# Mutating a nanobody against a DUF1653 protein

The target is a DUF1653 domain-containing protein from Bacillota. Its binding site consists mostly of strands, with some neighbouring loops.

Target sequence: MADMINGREIFAPGTKVQHFKREINSEGNMYLYEIVGLAHHSETDETLMVYRALYGEGKMCARPIEMFMSEVDHEKYPQIRQKYRFEAVKDY

Starting nanobody (VHH): QLQLVESGGGLVQAGGSLRLSCTASGSALVMGWFRQGPGKEREFVAVITVSDGSTYYVDSVKGRFTISRDNAKNTLYLQMNSLKSEDTAVYYCAAIDAANVESQYWGKGTRVTVSS

Co-folded model of the target and the binder:
Amino acid sequence: MADMINGREIFAPGTKVQHFKREINSEGNMYLYEIVGLAHHSETDETLMVYRALYGEGKMCARPIEMFMSEVDHEKYPQIRQKYRFEAVKDY
Amino acid sequence: QLQLVESGGGLVQAGGSLRLSCTASGSALVMGWFRQGPGKEREFVAVITVSDGSTYYVDSVKGRFTISRDNAKNTLYLQMNSLKSEDTAVYYCAAIDAANVESQYWGKGTRVTVSS
């Protein structure tokens, strides 16, 4: 059963995604990431999206899944065209 | 501060096997292996979540490598079978700190050389 957040299917492991700041800086692989999967934080009872940068040292990152799947704050970033903070990149 | 110490690297013929180990000094949310070949960027190999043991592998190692963890020893393993010359790299243990999920740590690395 596919899980949904904000009307979106949760990204599958291996999916390549871009953060909205790639519209500002797209040098090389800046702001590109690969989805690793979900983790459960036993102390906070949060579900976290685990992903890794495709630039720099390739560090792993974890963020609350609701934040990861959320929309860009276009009042703060009016020139950003991307609707969501992270969107899939089809031709990686 | 989470500390990671790898071991088990060495020289092996193509088709051979090695098992890497990584001992962690504290609690991790996620543990994994990365590798860096000569003149290449560090690349993802495999990851395991601590809470439920879910795993994910890069396609090039799927079916040949197995990531696992011994919770009692706080030790991460990478069983590498059917090794190829392309697997030659320094292998790094990585972990996301359960106490601070914004903190990710690397080990010092262990060298694997696959001779053809």
């Amino acid at each position: 059963m596919a899980d949904m957040i904000n009307g979106r299917e949760i990204f599958a492991p291996g999916t390549k995604v871009q953060h909205f700041k790639r519209e500002i800086n797209s040098e090389g692989n800046m702001y590109l990431y690969e989805i690793v999967g979900l983790a459960h934080h036993s102390e906070t009872d949060e579900t976290l999206m685990v992903y890794r940068a495709l630039y720099g040292e390739g560090k792993m990152c974890a963020r609350p899944i609701e934040m990861f799947m959320s929309e860009v704050d276009h009042e703060k970033y009016p020139q950003i065209r991307q609707k969501y903070r992270f969107e899939a990149v089809k031709d990686y | 501060q989470l500390q990671l110490v790898e071991s088990g690297g060495g020289l092996v013929q193509a088709g051979g096997s090695l098992r890497l180990s990584c001992t962690a000094s504290g609690s991790a949310l996620v543990m994994g292996w990365f590798r860096q070949g000569p003149g290449k960027e560090r690349e993802f190999v495999a990851v395991i979540t601590v809470s439920d043991g879910s795993t994910y592998y890069v396609d090039s190692v799927k079916g040949r490598f197995t990531i696992s963890r011994d919770n009692a020893k706080n030790t991460l393993y990478l069983q590498m079978n059917s090794l190829k010359s392309e697997d030659t790299a320094v292998y790094y243990c990585a972990a996301i700190d359960a106490a601070n999920v914004e903190s990710q740590y690397w080990g010092k690395g262990t060298r694997v050389t696959v001779s053809s």

Residues are numbered sequentially along each chain, not by an antibody scheme. At the start, the binder covers a nonpolar surface that includes the target's Val36, Leu48, Val50 and Met60, and forms hydrogen bonds with target residues Glu34, His41, Glu57 and Met60. All structures and binding outcomes here are computed rather than measured.

Each variant is made from the best design so far and compared with it. A mutation is carried forward only where stated.

## 1. L29R

Problem: Say whether L29R raises binding.

Solution: It doesn't; predicted binding falls sharply. The binder's Leu29 rests against the target's Ala39, His41 and Leu48, while the arginine variant cannot be placed reliably. A long, charged side chain probably suits this largely nonpolar patch poorly.

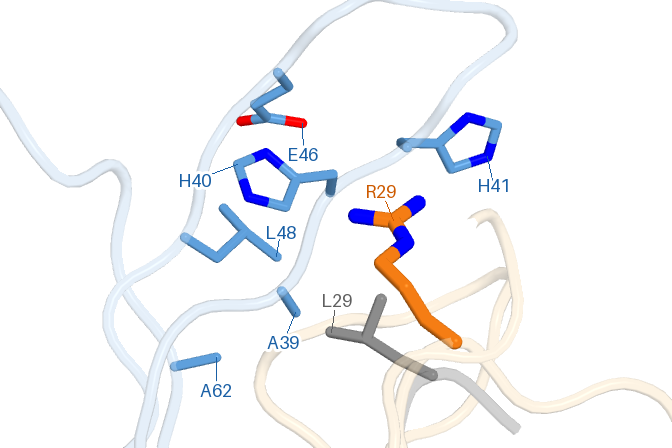
L29R, with the old side chain in gray, the new one in orange, and target residues including Ala39, His41 and Leu48 in blue. Throughout, dashed lines are the polar contacts of just the one model drawn; the text goes by what most predictions agree on, which may be fewer bonds.

## 2. E102D

Problem: Can E102D be regarded as beneficial for engaging the target?

Solution: No, it is predicted to be inconsequential. The binder's Glu102 lies against the target's Arg63. The shorter aspartate forms a salt bridge with that arginine, but the pairing brings no evident advantage.

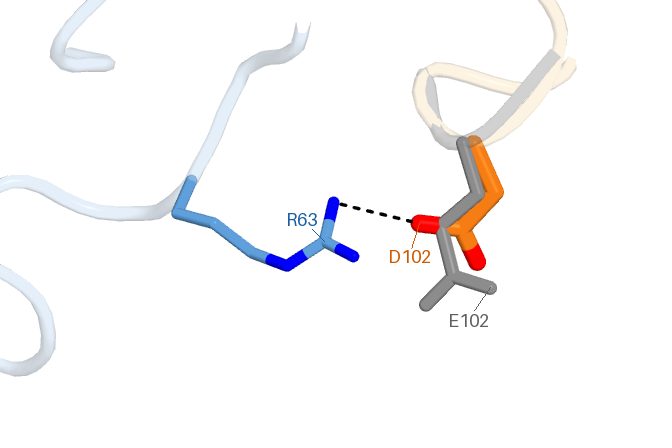
E102D beside the target's Arg63.

## 3. A98E

Problem: Is this binder improved by A98E?

Solution: It appears so; predicted binding improves. The binder's Ala98 makes a backbone hydrogen bond to the target's His41. Glutamate keeps it, packs against that histidine, and hydrogen-bonds to both the backbone and side chain of the target's Ser42. Its length and polar tip probably explain the gain, though the binder's Tyr56 also picks up contact with the target's Val36. A98E is carried forward.

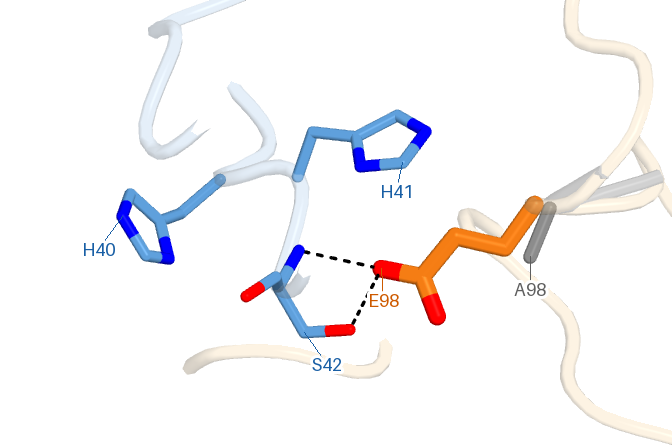
A98E with the target's His40, His41 and Ser42.

## 4. I96Y

Problem: Does I96Y make the binder bind the target better?

Solution: No, it is predicted to bind far worse. The binder's Ile96 sits against the target's Met60 and Cys61, and tyrosine leaves no dependable model of the complex. The larger, more polar ring may fit badly here.

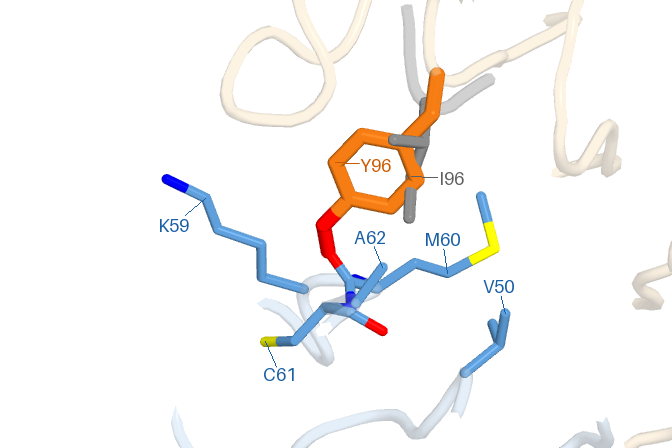
I96Y near the target's Met60, Cys61 and Ala62.

## 5. V30M

Problem: Could V30M boost affinity for the target?

Solution: No, it is expected to reduce binding greatly. The binder's Val30 touches the target's Val50 and Met60; methionine keeps the first but trades the second for Ala39. The binder's Tyr56 also loses the target's Gly14 and Glu34, including a hydrogen bond, which suggests that the extra bulk shifts the nanobody.

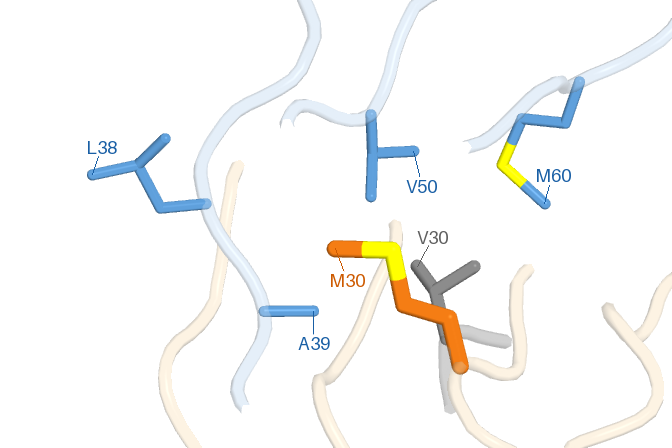
V30M among the target's Ala39, Val50 and Met60.

## 6. V101H

Problem: Say whether V101H raises binding.

Solution: It doesn't; it lowers predicted binding. In the best design so far, Val101 only grazes the target's His41, Leu48 and Ala62. Histidine makes fuller contact with that leucine, but its polar ring may be a poor partner for it.

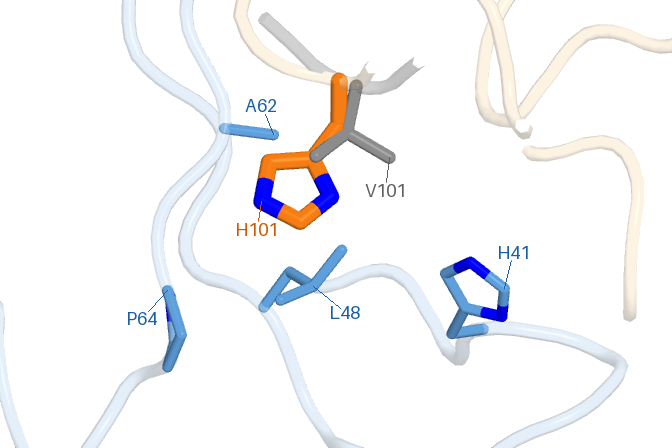
V101H with the target's His41, Leu48 and Ala62.

## 7. S51G

Problem: Can S51G be regarded as beneficial for binding?

Solution: No, it is predicted to be detrimental. The binder's Ser51 contacts the target's His40 and hydrogen-bonds to its backbone. Glycine has no hydroxyl and merely brushes the target's Ala39 and His40, so the lost bond and packing are plausible causes.

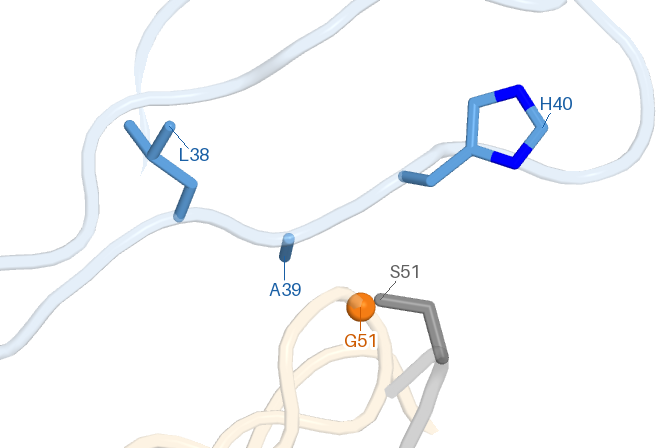
S51G beside the target's Leu38, Ala39 and His40.

## 8. V47F

Problem: Is this binder improved by V47F?

Solution: It appears not; modelled binding worsens greatly. Both valine and phenylalanine at binder position 47 contact the target's Val36 and Met60, but with phenylalanine the binder's Val30 loses that methionine. The ring may disturb the packing around it.

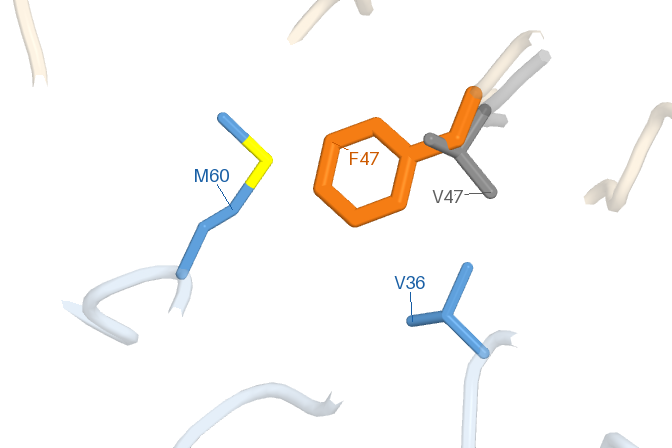
V47F with the target's Val36 and Met60.

## 9. A95S

Problem: Does A95S make the nanobody bind better?

Solution: No, predicted binding stays about the same. The binder's Ala95 scarcely reaches the target's Met60, and the same holds for serine, so the added hydroxyl seems to have little to act on.

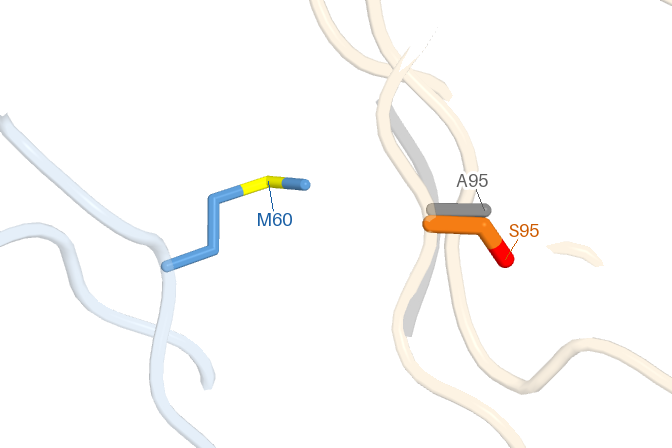
A95S near the target's Met60.

## 10. V30I

Problem: Could V30I boost the binder's affinity?

Solution: No, a large drop is predicted. Like the binder's Val30, isoleucine meets the target's Val50 and Met60, but the hydrogen bond from the binder's Ser51 to the target's His40 backbone disappears. As with methionine, a larger residue costs a contact elsewhere, suggesting that there is little spare room.

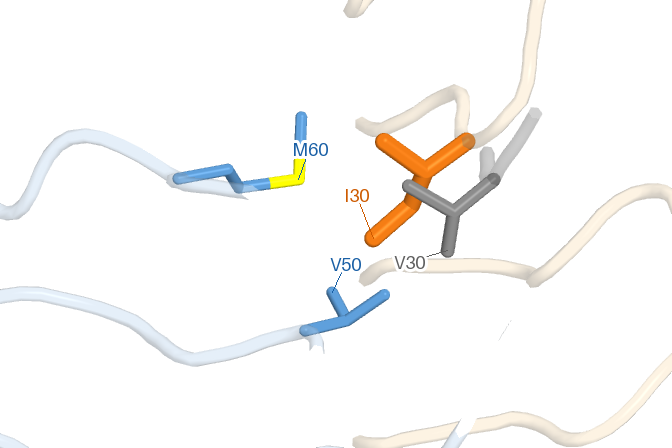
V30I with the target's Val50 and Met60.

## 11. I96E

Problem: Say whether I96E raises binding.

Solution: It doesn't; computed binding is far weaker. The binder's Ile96 packs against the target's Met60 and Cys61, whereas glutamate yields no trustworthy bound arrangement. Taken with the tyrosine variant, this suggests that the position needs an aliphatic side chain.

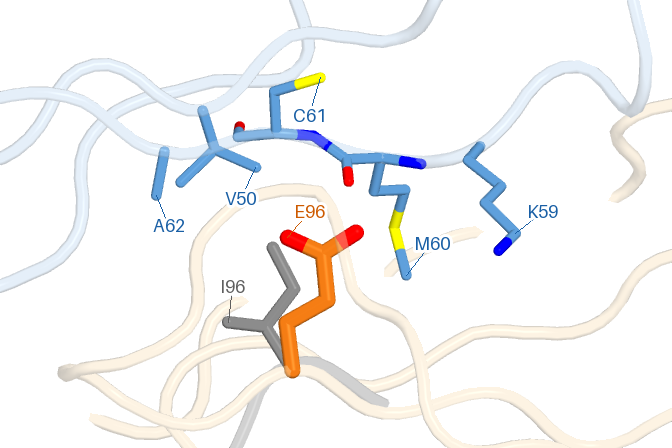
The I96E variant laid onto the earlier design's pose, near the target's Met60 and Cys61.

## 12. E102R

Problem: Can E102R be regarded as beneficial for engaging the target?

Solution: Yes, it is predicted to be beneficial. The binder's Glu102 by now makes only glancing contact with the target's Arg63. Arginine places a positive charge close to that positive residue, which would ordinarily be unfavorable, so the contacts do not explain the gain. E102R is carried forward alongside A98E.

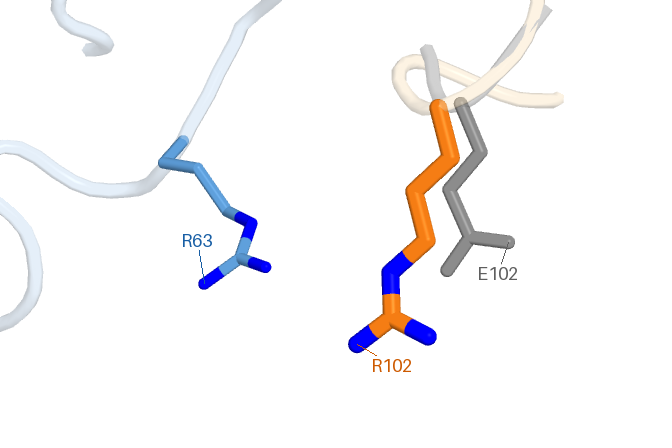
E102R beside the target's Arg63.

## 13. L29F

Problem: Is this binder improved by L29F?

Solution: It appears not; predicted binding worsens. The binder's Leu29 now contacts the target's Ala39 and Leu48, and phenylalanine adds His40 and His41. However, the binder's Glu98 loses its packing against the target's His41 and its bond to the Ser42 backbone. The ring may be crowding a useful neighbour.

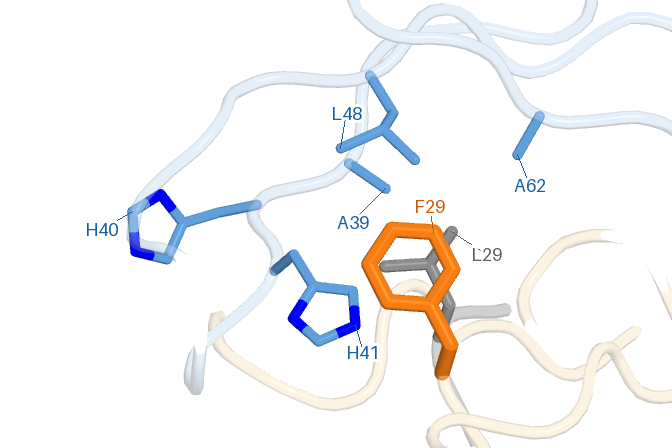
L29F among the target's Ala39, His40, His41 and Leu48.

## 14. Q104V

Problem: Does Q104V make the binder hold the target better?

Solution: No, it is modelled to bind worse. The binder's Gln104 lies against the target's Lys59 and Met60 and hydrogen-bonds to the Met60 backbone. Valine keeps only the lysine contact, and the binder's Trp106 loses touch with that lysine. New contact between the binder's Ile96 and the target's Ala62 apparently cannot compensate.

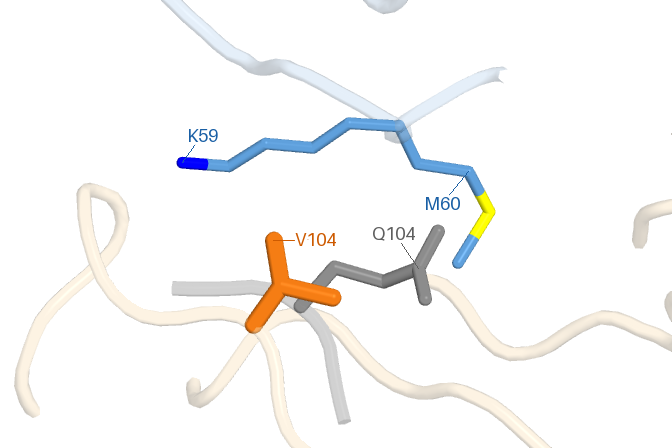
Q104V with the target's Lys59 and Met60.

## 15. L29W

Problem: Could L29W boost affinity for the target?

Solution: No, it is expected to reduce binding severely. The binder's Leu29 fits against the target's Ala39 and Leu48, but with tryptophan the binder's placement becomes uncertain. Arginine, phenylalanine and tryptophan are all larger than leucine, which points to a size limit.

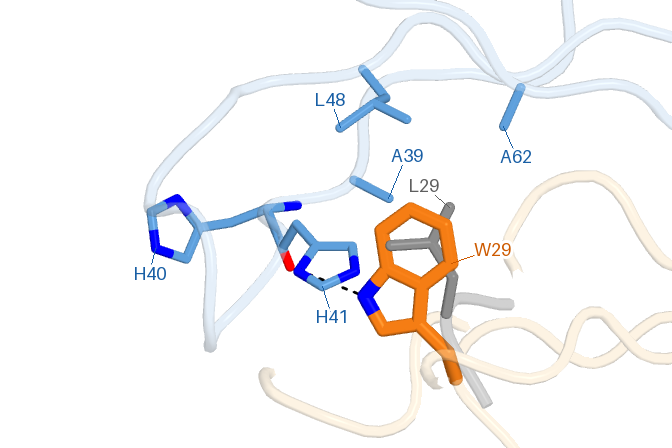
L29W near the target's Ala39, His41 and Leu48.

## 16. T49F

Problem: Say whether T49F raises binding.

Solution: It does, according to the prediction. The binder's Thr49 only skims the target's Leu38 and Ala39, while phenylalanine spreads across target residues Val36, Gly37, Leu38, Ala39 and Val50. Covering this nonpolar surface probably outweighs the loss of the hydrogen bond from the binder's Ser51 to the target's His40 backbone. T49F is carried forward.

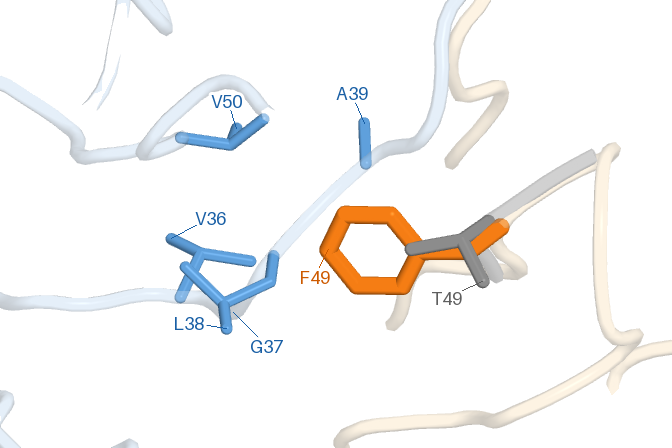
T49F with the target's Val36, Gly37, Leu38, Ala39 and Val50.

## 17. E98D

Problem: Can E98D be regarded as beneficial for binding?

Solution: No, its computed effect is detrimental. The binder's Glu98 hydrogen-bonds to the target's His41 and Ser42, whereas aspartate retains only faint contact with the histidine. The binder's Val30 also loses the target's Met60. Since the charge is unchanged, reach is probably what matters.

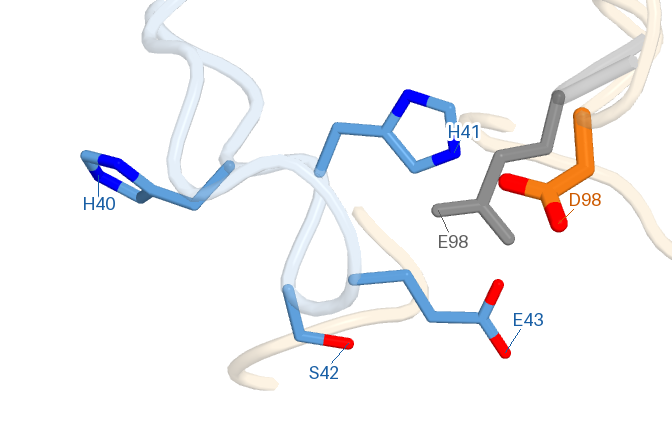
E98D beside the target's His41 and Ser42.

## 18. V101W

Problem: Is this binder improved by V101W?

Solution: It appears not; predicted binding hardly changes. The binder's Val101 now rests on the target's Leu48, and tryptophan extends that contact to Ala62 and Pro64. Meanwhile, the binder's Trp106 loses its hydrogen bond to the target's Glu57, so gain and loss may cancel.

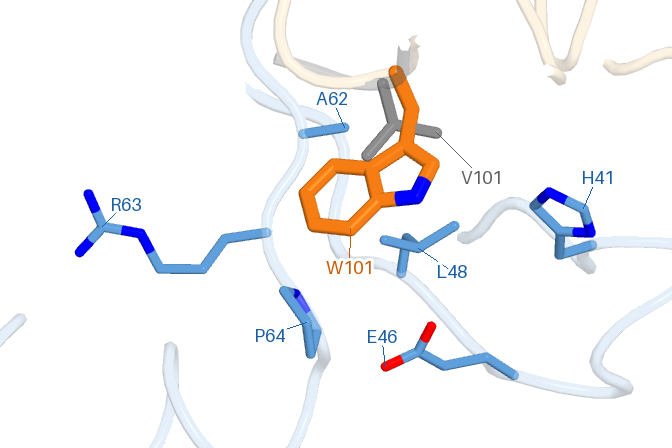
V101W with the target's Leu48, Ala62 and Pro64.

## The final design and what the target wants

The best design overall carries T49F, A98E and E102R. It is predicted to bind far better than the start, and its interface is modelled with confidence.

Final sequence: QLQLVESGGGLVQAGGSLRLSCTASGSALVMGWFRQGPGKEREFVAVIFVSDGSTYYVDSVKGRFTISRDNAKNTLYLQMNSLKSEDTAVYYCAAIDEANVRSQYWGKGTRVTVSS

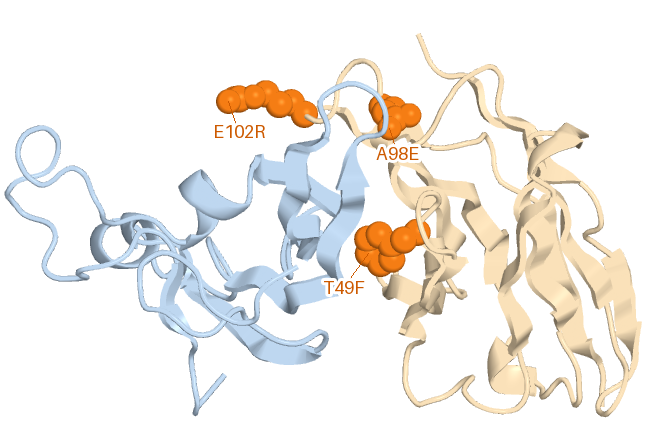
The whole final complex, with the target in pale blue, the binder in pale orange, and the T49F, A98E and E102R side chains as orange spheres.

The predictions favor a core of modest aliphatic side chains on the binder: Leu29 against the target's Ala39 and Leu48, and Val30, Val47 and Ile96 around the target's Met60. Added bulk pays at binder position 49, where phenylalanine covers a strand that threonine hardly reaches.

Around this core, they favor polar side chains long enough to make hydrogen bonds, namely the binder's Glu98 to the target's Ser42 and the binder's Gln104 to the target's Met60 backbone. Arginine is preferred at binder position 102, for unclear reasons. Serine is preferred to glycine at 51, although that comparison precedes T49F and the loss of the serine's bond. Position 95 tolerates serine, and 101 accepts valine or tryptophan.

The predictions argue against enlarging binder residues 29, 30 or 47, placing tyrosine or glutamate at 96 or histidine at 101, and shortening 98 or 104.